Nanobody recognition of a STAS/SEC14 domain-containing protein

The target is a STAS/SEC14 domain-containing protein from Chloroflexota.

Target sequence, possibly a single domain: MEWKIEYLADEKLLYIKTKGVLTKEEANSMLRDVVQAMGKYACQKQLVDHRDTVFELTILEYYERPDINKEIGMPYTWKIAMVFKELTENTRFMETVFRNRGYNFRQFDDIDEARAWVLGE

Starting nanobody, numbered sequentially rather than by an antibody scheme: EVQLVESGGGLVQPGGSLTLSCAASGSLFNVIQYAWYRQAPGKKRELVAGISKGDDTLYMDSVKGRFTISRDNAKNSVYLQMNSLRAEDTAVYYCAAQERGRTTFAYWGQGTLVTVSS

Structure prediction before any mutation:
Amino acid sequence: MEWKIEYLADEKLLYIKTKGVLTKEEANSMLRDVVQAMGKYACQKQLVDHRDTVFELTILEYYERPDINKEIGMPYTWKIAMVFKELTENTRFMETVFRNRGYNFRQFDDIDEARAWVLGE
Amino acid sequence: EVQLVESGGGLVQPGGSLTLSCAASGSLFNVIQYAWYRQAPGKKRELVAGISKGDDTLYMDSVKGRFTISRDNAKNSVYLQMNSLRAEDTAVYYCAAQERGRTTFAYWGQGTLVTVSS
């Protein structure tokens, strides 16, 4: 599992590109790096590109994710677009779980649509 | 490949109980979790409960306290014990399995009908 974080200064947008297999421990490690980068650039918007990543998470691990993310340092002020190769029962469940906890979070299967949304109001 | 076959559906009165069974076969080594979903007529399929290979469970709020998901590893079977059944529990119930290397539940059974009616 690997990730690259790029700050797109013209758009005030953090772009995260991931590749490989995402487990609970990998998600924790990635979020720590994202929290640091969002702070460093004083950024409130992120585009997370998971099109090359497989999520090996259980239903319980999806359900717990927003609470774990909050504990690691994810604030409610972030606007998050997450892009998958395909939207599935699990990705829809994850979106519902985050939104029910009050996060400004949406999933997409099209990176251009995701970019337009996250940069919009 | 994974094959899933549900059984145990039927007609039951409100307040009654049913046990659904899901027999799993094929290449099960890479299965990481199972779930029960249900679909009522004219509605989207919805998650009911999930269980990991490590026996961690999650229940949706609509069934929490009434339904119990469990596994029998020796029989390669997953169960859904449904108690205190209500009319809104009427649906076709599906067993689903997710294997390692997949983001989603790739294997689904044919479904078993549960009808809760007076």

All structures and binding outcomes here are computed predictions, and none comes from an experiment.

1. With A35V+K53S introduced, the binder's predicted affinity rises. In CDR1, Val35 reaches target Ile59, where alanine had no lasting contact, while CDR2 position 53 stays off the target. Binder Ser52 and Phe105 lose contact with target Thr58 and Ile59, respectively, and binder Gln33 loses its hydrogen bond to the target's Leu57 backbone. Valine's hydrophobic packing may explain the gain, although the edits are not separated. Both are carried forward in the current lead.

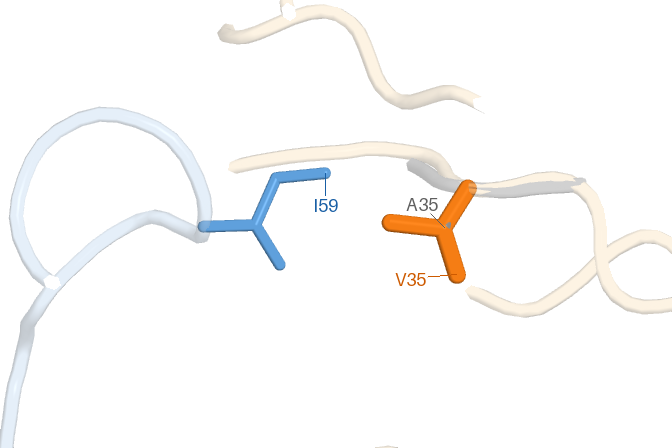
A35V beside target Ile59, with the old side chain gray, the new one orange and the target blue. The close-ups each come from a single predicted structure, whose polar contacts are dashed; only those that persist from model to model count as bonds in the text.

2. Introducing L58V+Q98Y greatly decreases predicted affinity. In the current lead, CDR2 Leu58 lies against target Ile59, Leu60, Tyr63 and Phe93, and CDR3 Gln98 hydrogen-bonds to target Asn90. The variant cannot be placed reliably on the target, so this round cannot apportion the loss. Neither edit is kept.

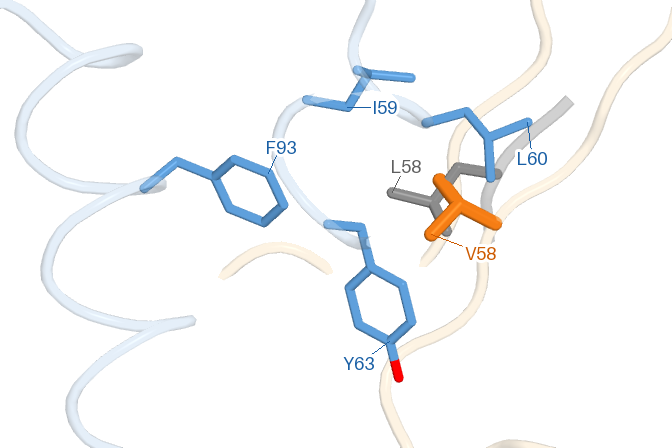
L58V with target Ile59, Leu60, Tyr63 and Phe93.

3. If F105P is engineered into the binder, the target is expected to find it a far looser partner. CDR3 Phe105 rests against target Asn90, which proline only grazes. Proline also constrains the backbone and removes its amide hydrogen, which may distort the loop. Phe105 stays.

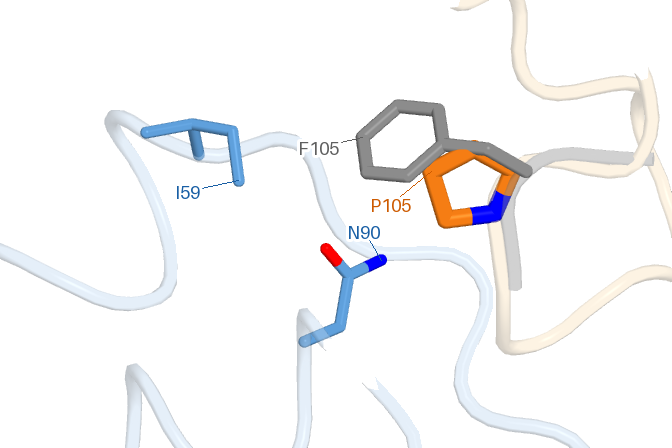
F105P near target Ile59 and Asn90.

4. With Q98Y alone in place, predicted binding is much weaker than for the current lead. No dependable bound arrangement emerges. The bulky ring probably cannot reproduce the hydrogen bond from the binder's flexible glutamine to target Asn90, and Gln98 is retained.

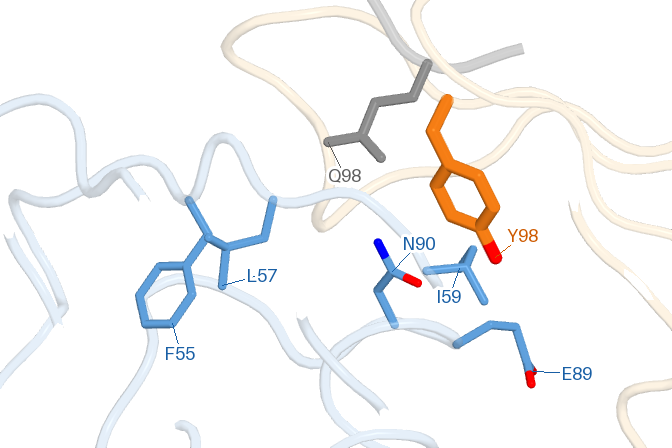
Q98Y among target Phe55, Leu57, Ile59, Glu89 and Asn90.

5. The edit T104N improves predicted affinity. This CDR3 position lies against target Thr88 both before and after a branched alcohol is exchanged for an amide, so the contacts do not explain the gain. Asn104 joins the current lead.

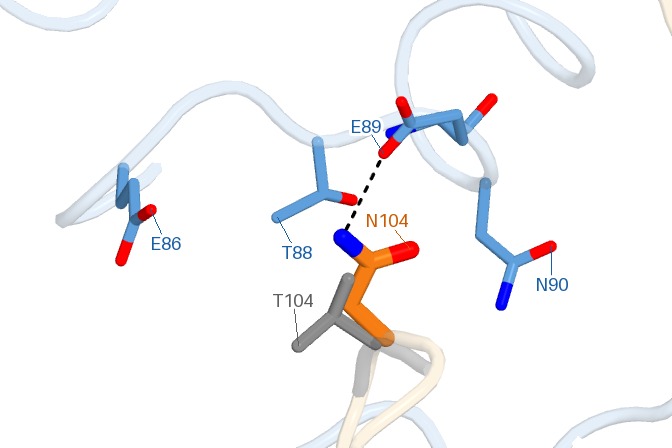
T104N near target Glu86, Thr88, Glu89 and Asn90.

6. With R100Y introduced, computed affinity falls sharply. Arginine and tyrosine at this CDR3 position both lean on target Glu56, but only arginine offers the carboxylate a positive charge. Lost electrostatic attraction is a plausible cause, and Arg100 stays.

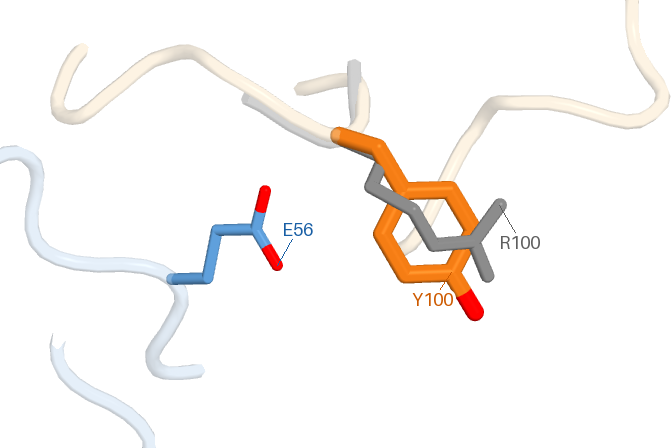
R100Y beside target Glu56.

7. Introducing Q33E+T103S greatly decreases modelled affinity. In CDR1, Glu33 keeps glutamine's contact with target Thr58 and its hydrogen bond to the Ile59 backbone, adding packing against Ile59. In CDR3, Ser103 keeps threonine's hydrogen bonds to target Phe55 and Asn90 but loses the Phe55 packing. Binder Gln98 gains a bond to the target's Leu57 backbone. These modest shifts hardly explain the loss, which may reflect partial burial of glutamate's charge. The pair is dropped.

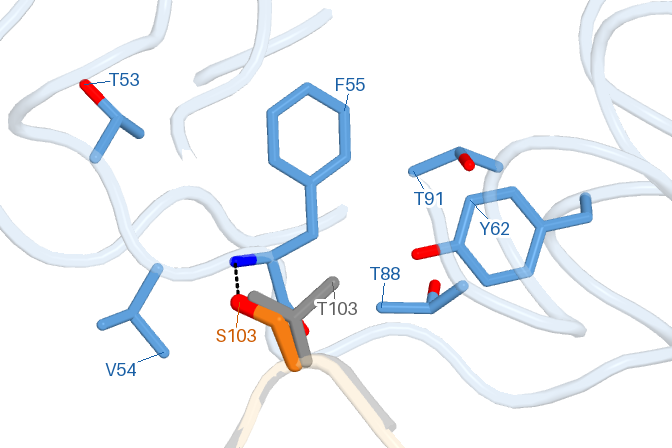
T103S with target Val54, Phe55, Tyr62 and Thr88.

8. If R100N+G101F is built in, the binder is predicted to be a much looser partner. In the current lead, Arg100 lies against target Glu56, and the binder's Gly101 backbone hydrogen-bonds to the same residue. The variant's placement is uncertain, so lost charge, added bulk and reduced loop flexibility remain only possibilities. Neither edit is kept.

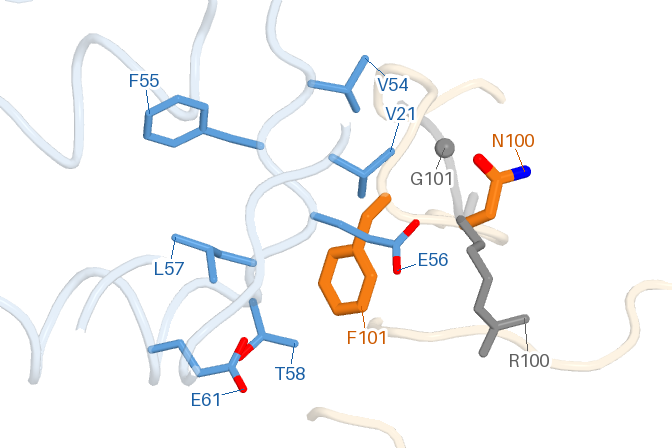
R100N+G101F laid onto the earlier design's pose, near target Phe55, Glu56, Leu57 and Thr58.

9. With F105L in place, predicted binding is about the same as for the current lead. Binder Phe105 now contacts target Glu89 and Asn90, whereas leucine only brushes them. That packing therefore seems to matter little, suggesting that proline's cost in round 3 comes from the backbone. The current lead keeps Phe105.

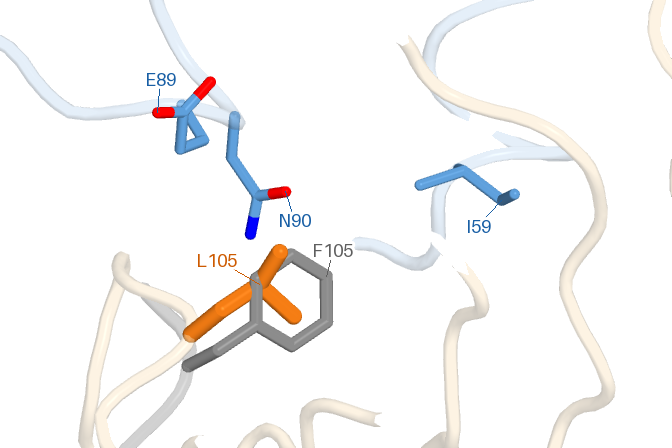
F105L near target Ile59, Glu89 and Asn90.

10. The edit L58V, taken alone, greatly weakens predicted affinity. The shorter valine still meets target Ile59, Leu60 and Tyr63 but no longer reaches Phe93. Target Ile59 also loses binder Val35 and gains binder Phe105. Leucine's length appears necessary to span this hydrophobic, helical surface, and it is retained.

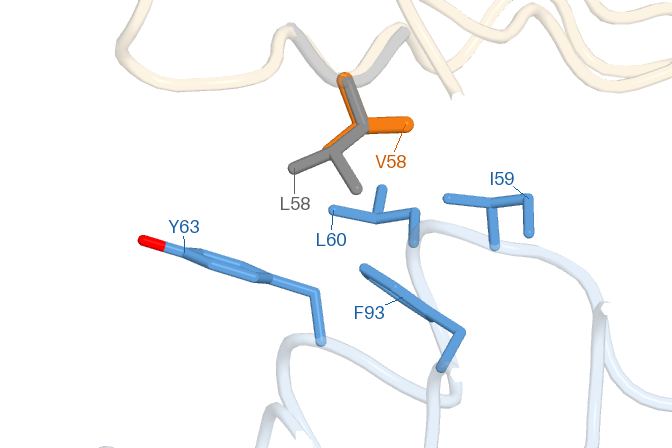
L58V against target Ile59, Leu60, Tyr63 and Phe93.

11. With V35M introduced, modelled affinity drops steeply. Methionine still touches target Ile59, but binder Asn104 and Phe105 lose their contacts with target Thr88 and Asn90, respectively. The longer side chain may overfill its space and displace CDR3. Val35 stays.

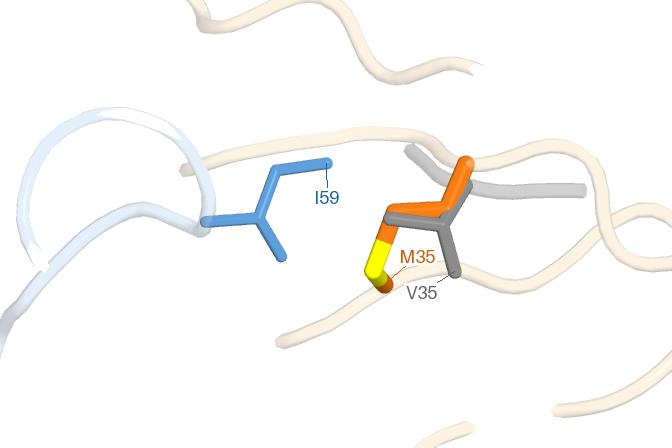
V35M beside target Ile59.

12. Introducing T103H decreases predicted affinity. Histidine preserves the packing against target Phe55 and the bond from the binder's backbone to target Asn90, and it also reaches target Val54 and Thr88. However, threonine's hydrogen bond to the Phe55 backbone disappears. Broader contact apparently does not repay that loss, and the edit is dropped.

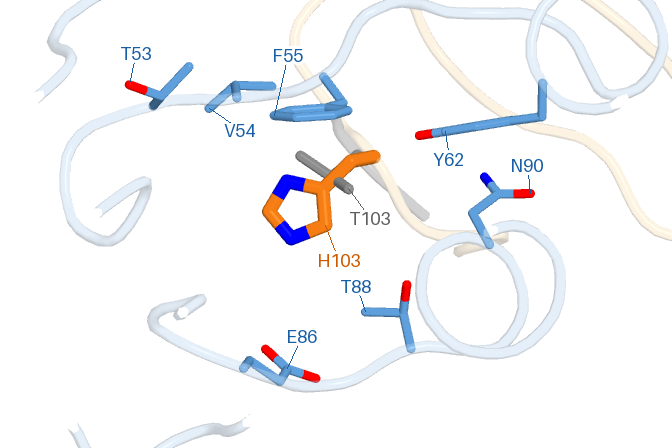
T103H among target Val54, Phe55, Thr88 and Asn90.

13. If I32N+T103W is engineered in, the target is expected to hold the binder far more loosely. The first edit makes polar a CDR1 side chain that rests on target Glu56, and the second replaces the hydroxyl bonded to target Phe55 with a large ring. Either could be costly, and there is no reliable model of the complex to distinguish them. Both are discarded.

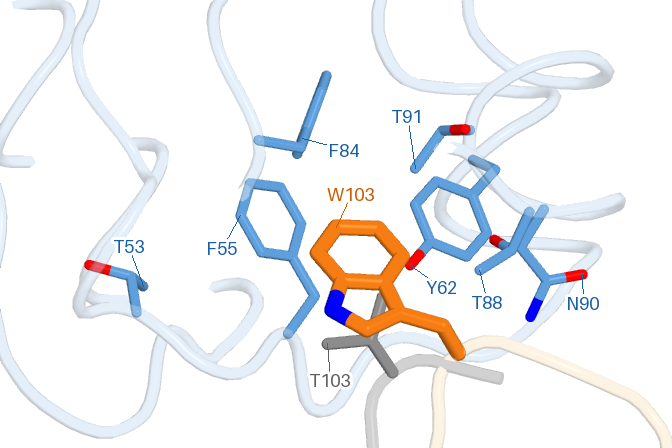
T103W near target Phe55, Tyr62, Phe84, Thr88 and Asn90.

14. With Q33L in place, computed binding is far weaker than for the current lead. Binder Gln33 touches target Thr58 and hydrogen-bonds to the target's Ile59 backbone, a bond that leucine's side chain cannot make. This is a likely cause, although the variant has no trustworthy bound position. Gln33 stays.

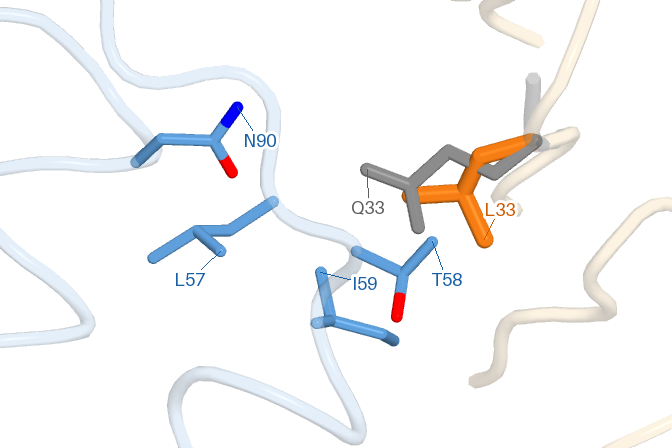
Q33L laid onto the earlier design's pose, with target Leu57, Thr58, Ile59 and Asn90.

15. The edit G50V greatly weakens predicted affinity. CDR2 Gly50 scarcely reaches target Ile59, whereas valine presses against it. In exchange, binder Val35 and Leu47 lose Ile59, and binder Leu58 loses target Phe93. The added bulk seems to wedge the surfaces apart, and glycine is retained.

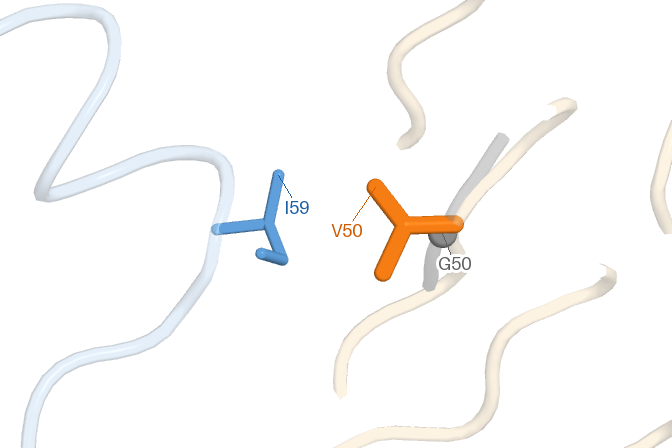
G50V beside target Ile59.

16. With V35I+T103V introduced, predicted affinity falls sharply. Binder Ile35 still meets target Ile59. Binder Val103 touches target Phe55 and now Glu56 and keeps its backbone bond to Asn90, but it has no hydroxyl to bond to Phe55. Binder Phe105 also loses target Asn90. Crowding at position 35, the missing hydroxyl or both could be responsible. Neither edit is kept.

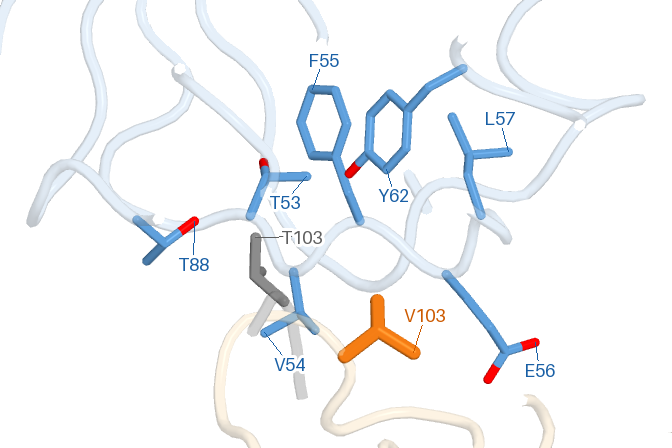
T103V among target Val54, Phe55, Glu56 and Leu57.

17. Introducing T103S+A106G increases predicted affinity. Binder Ser103 preserves both of threonine's hydrogen bonds and, this time, its packing against target Phe55. CDR3 position 106 has no persistent target contact before or after. The contacts do not explain the gain, though glycine may let the loop settle differently. The result casts suspicion on Q33E in round 7, but T103S is never tested alone. Both T103S and A106G enter the current lead.

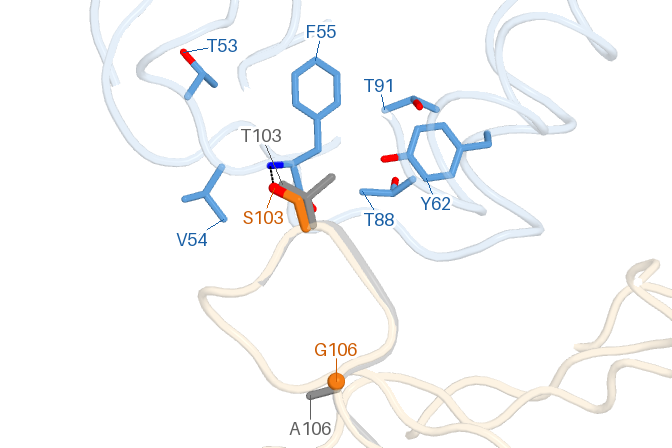
T103S+A106G with target Val54, Phe55, Tyr62 and Thr88.

The best design overall carries A35V+K53S+T103S+T104N+A106G. It is predicted to bind far better than the starting nanobody, and its interface is modelled with confidence.

Final sequence: EVQLVESGGGLVQPGGSLTLSCAASGSLFNVIQYVWYRQAPGKKRELVAGISSGDDTLYMDSVKGRFTISRDNAKNSVYLQMNSLRAEDTAVYYCAAQERGRSNFGYWGQGTLVTVSS

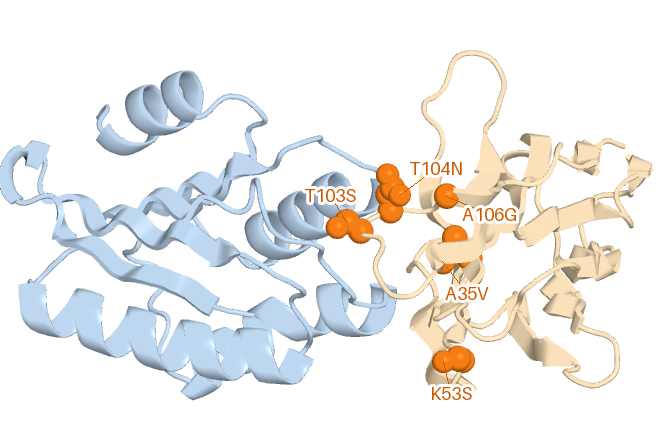
The whole final complex, with the target pale blue, the binder pale orange and side chains that differ from the start as orange spheres.

The predictions favor a closely fitted hydrophobic surface against target Ile59, Leu60, Tyr63 and Phe93. On the binder, this means leucine at 58 for reach, a compact valine at 35 and glycine at 50 to leave room. Framework Leu47 and Met60 add to this patch, while framework Tyr37, Trp108 and a salt-bridging Arg45 meet target Glu89, though no edit tests these residues.

Around that patch, the predictions favor precise polar partners: binder Gln33 for the target's Ile59 backbone, Gln98 for target Asn90, a small hydroxyl side chain at 103 for the target's Phe55 backbone, and a positive Arg100, salt-bridged to target Glu56 in the final model. They also prefer asparagine to threonine at binder position 104 and accept phenylalanine or leucine at 105. They disfavor proline at 105, a shorter side chain at 58, extra bulk at 35 or 50, and aromatic or aliphatic replacements for the polar partners, even when these touch more of the target.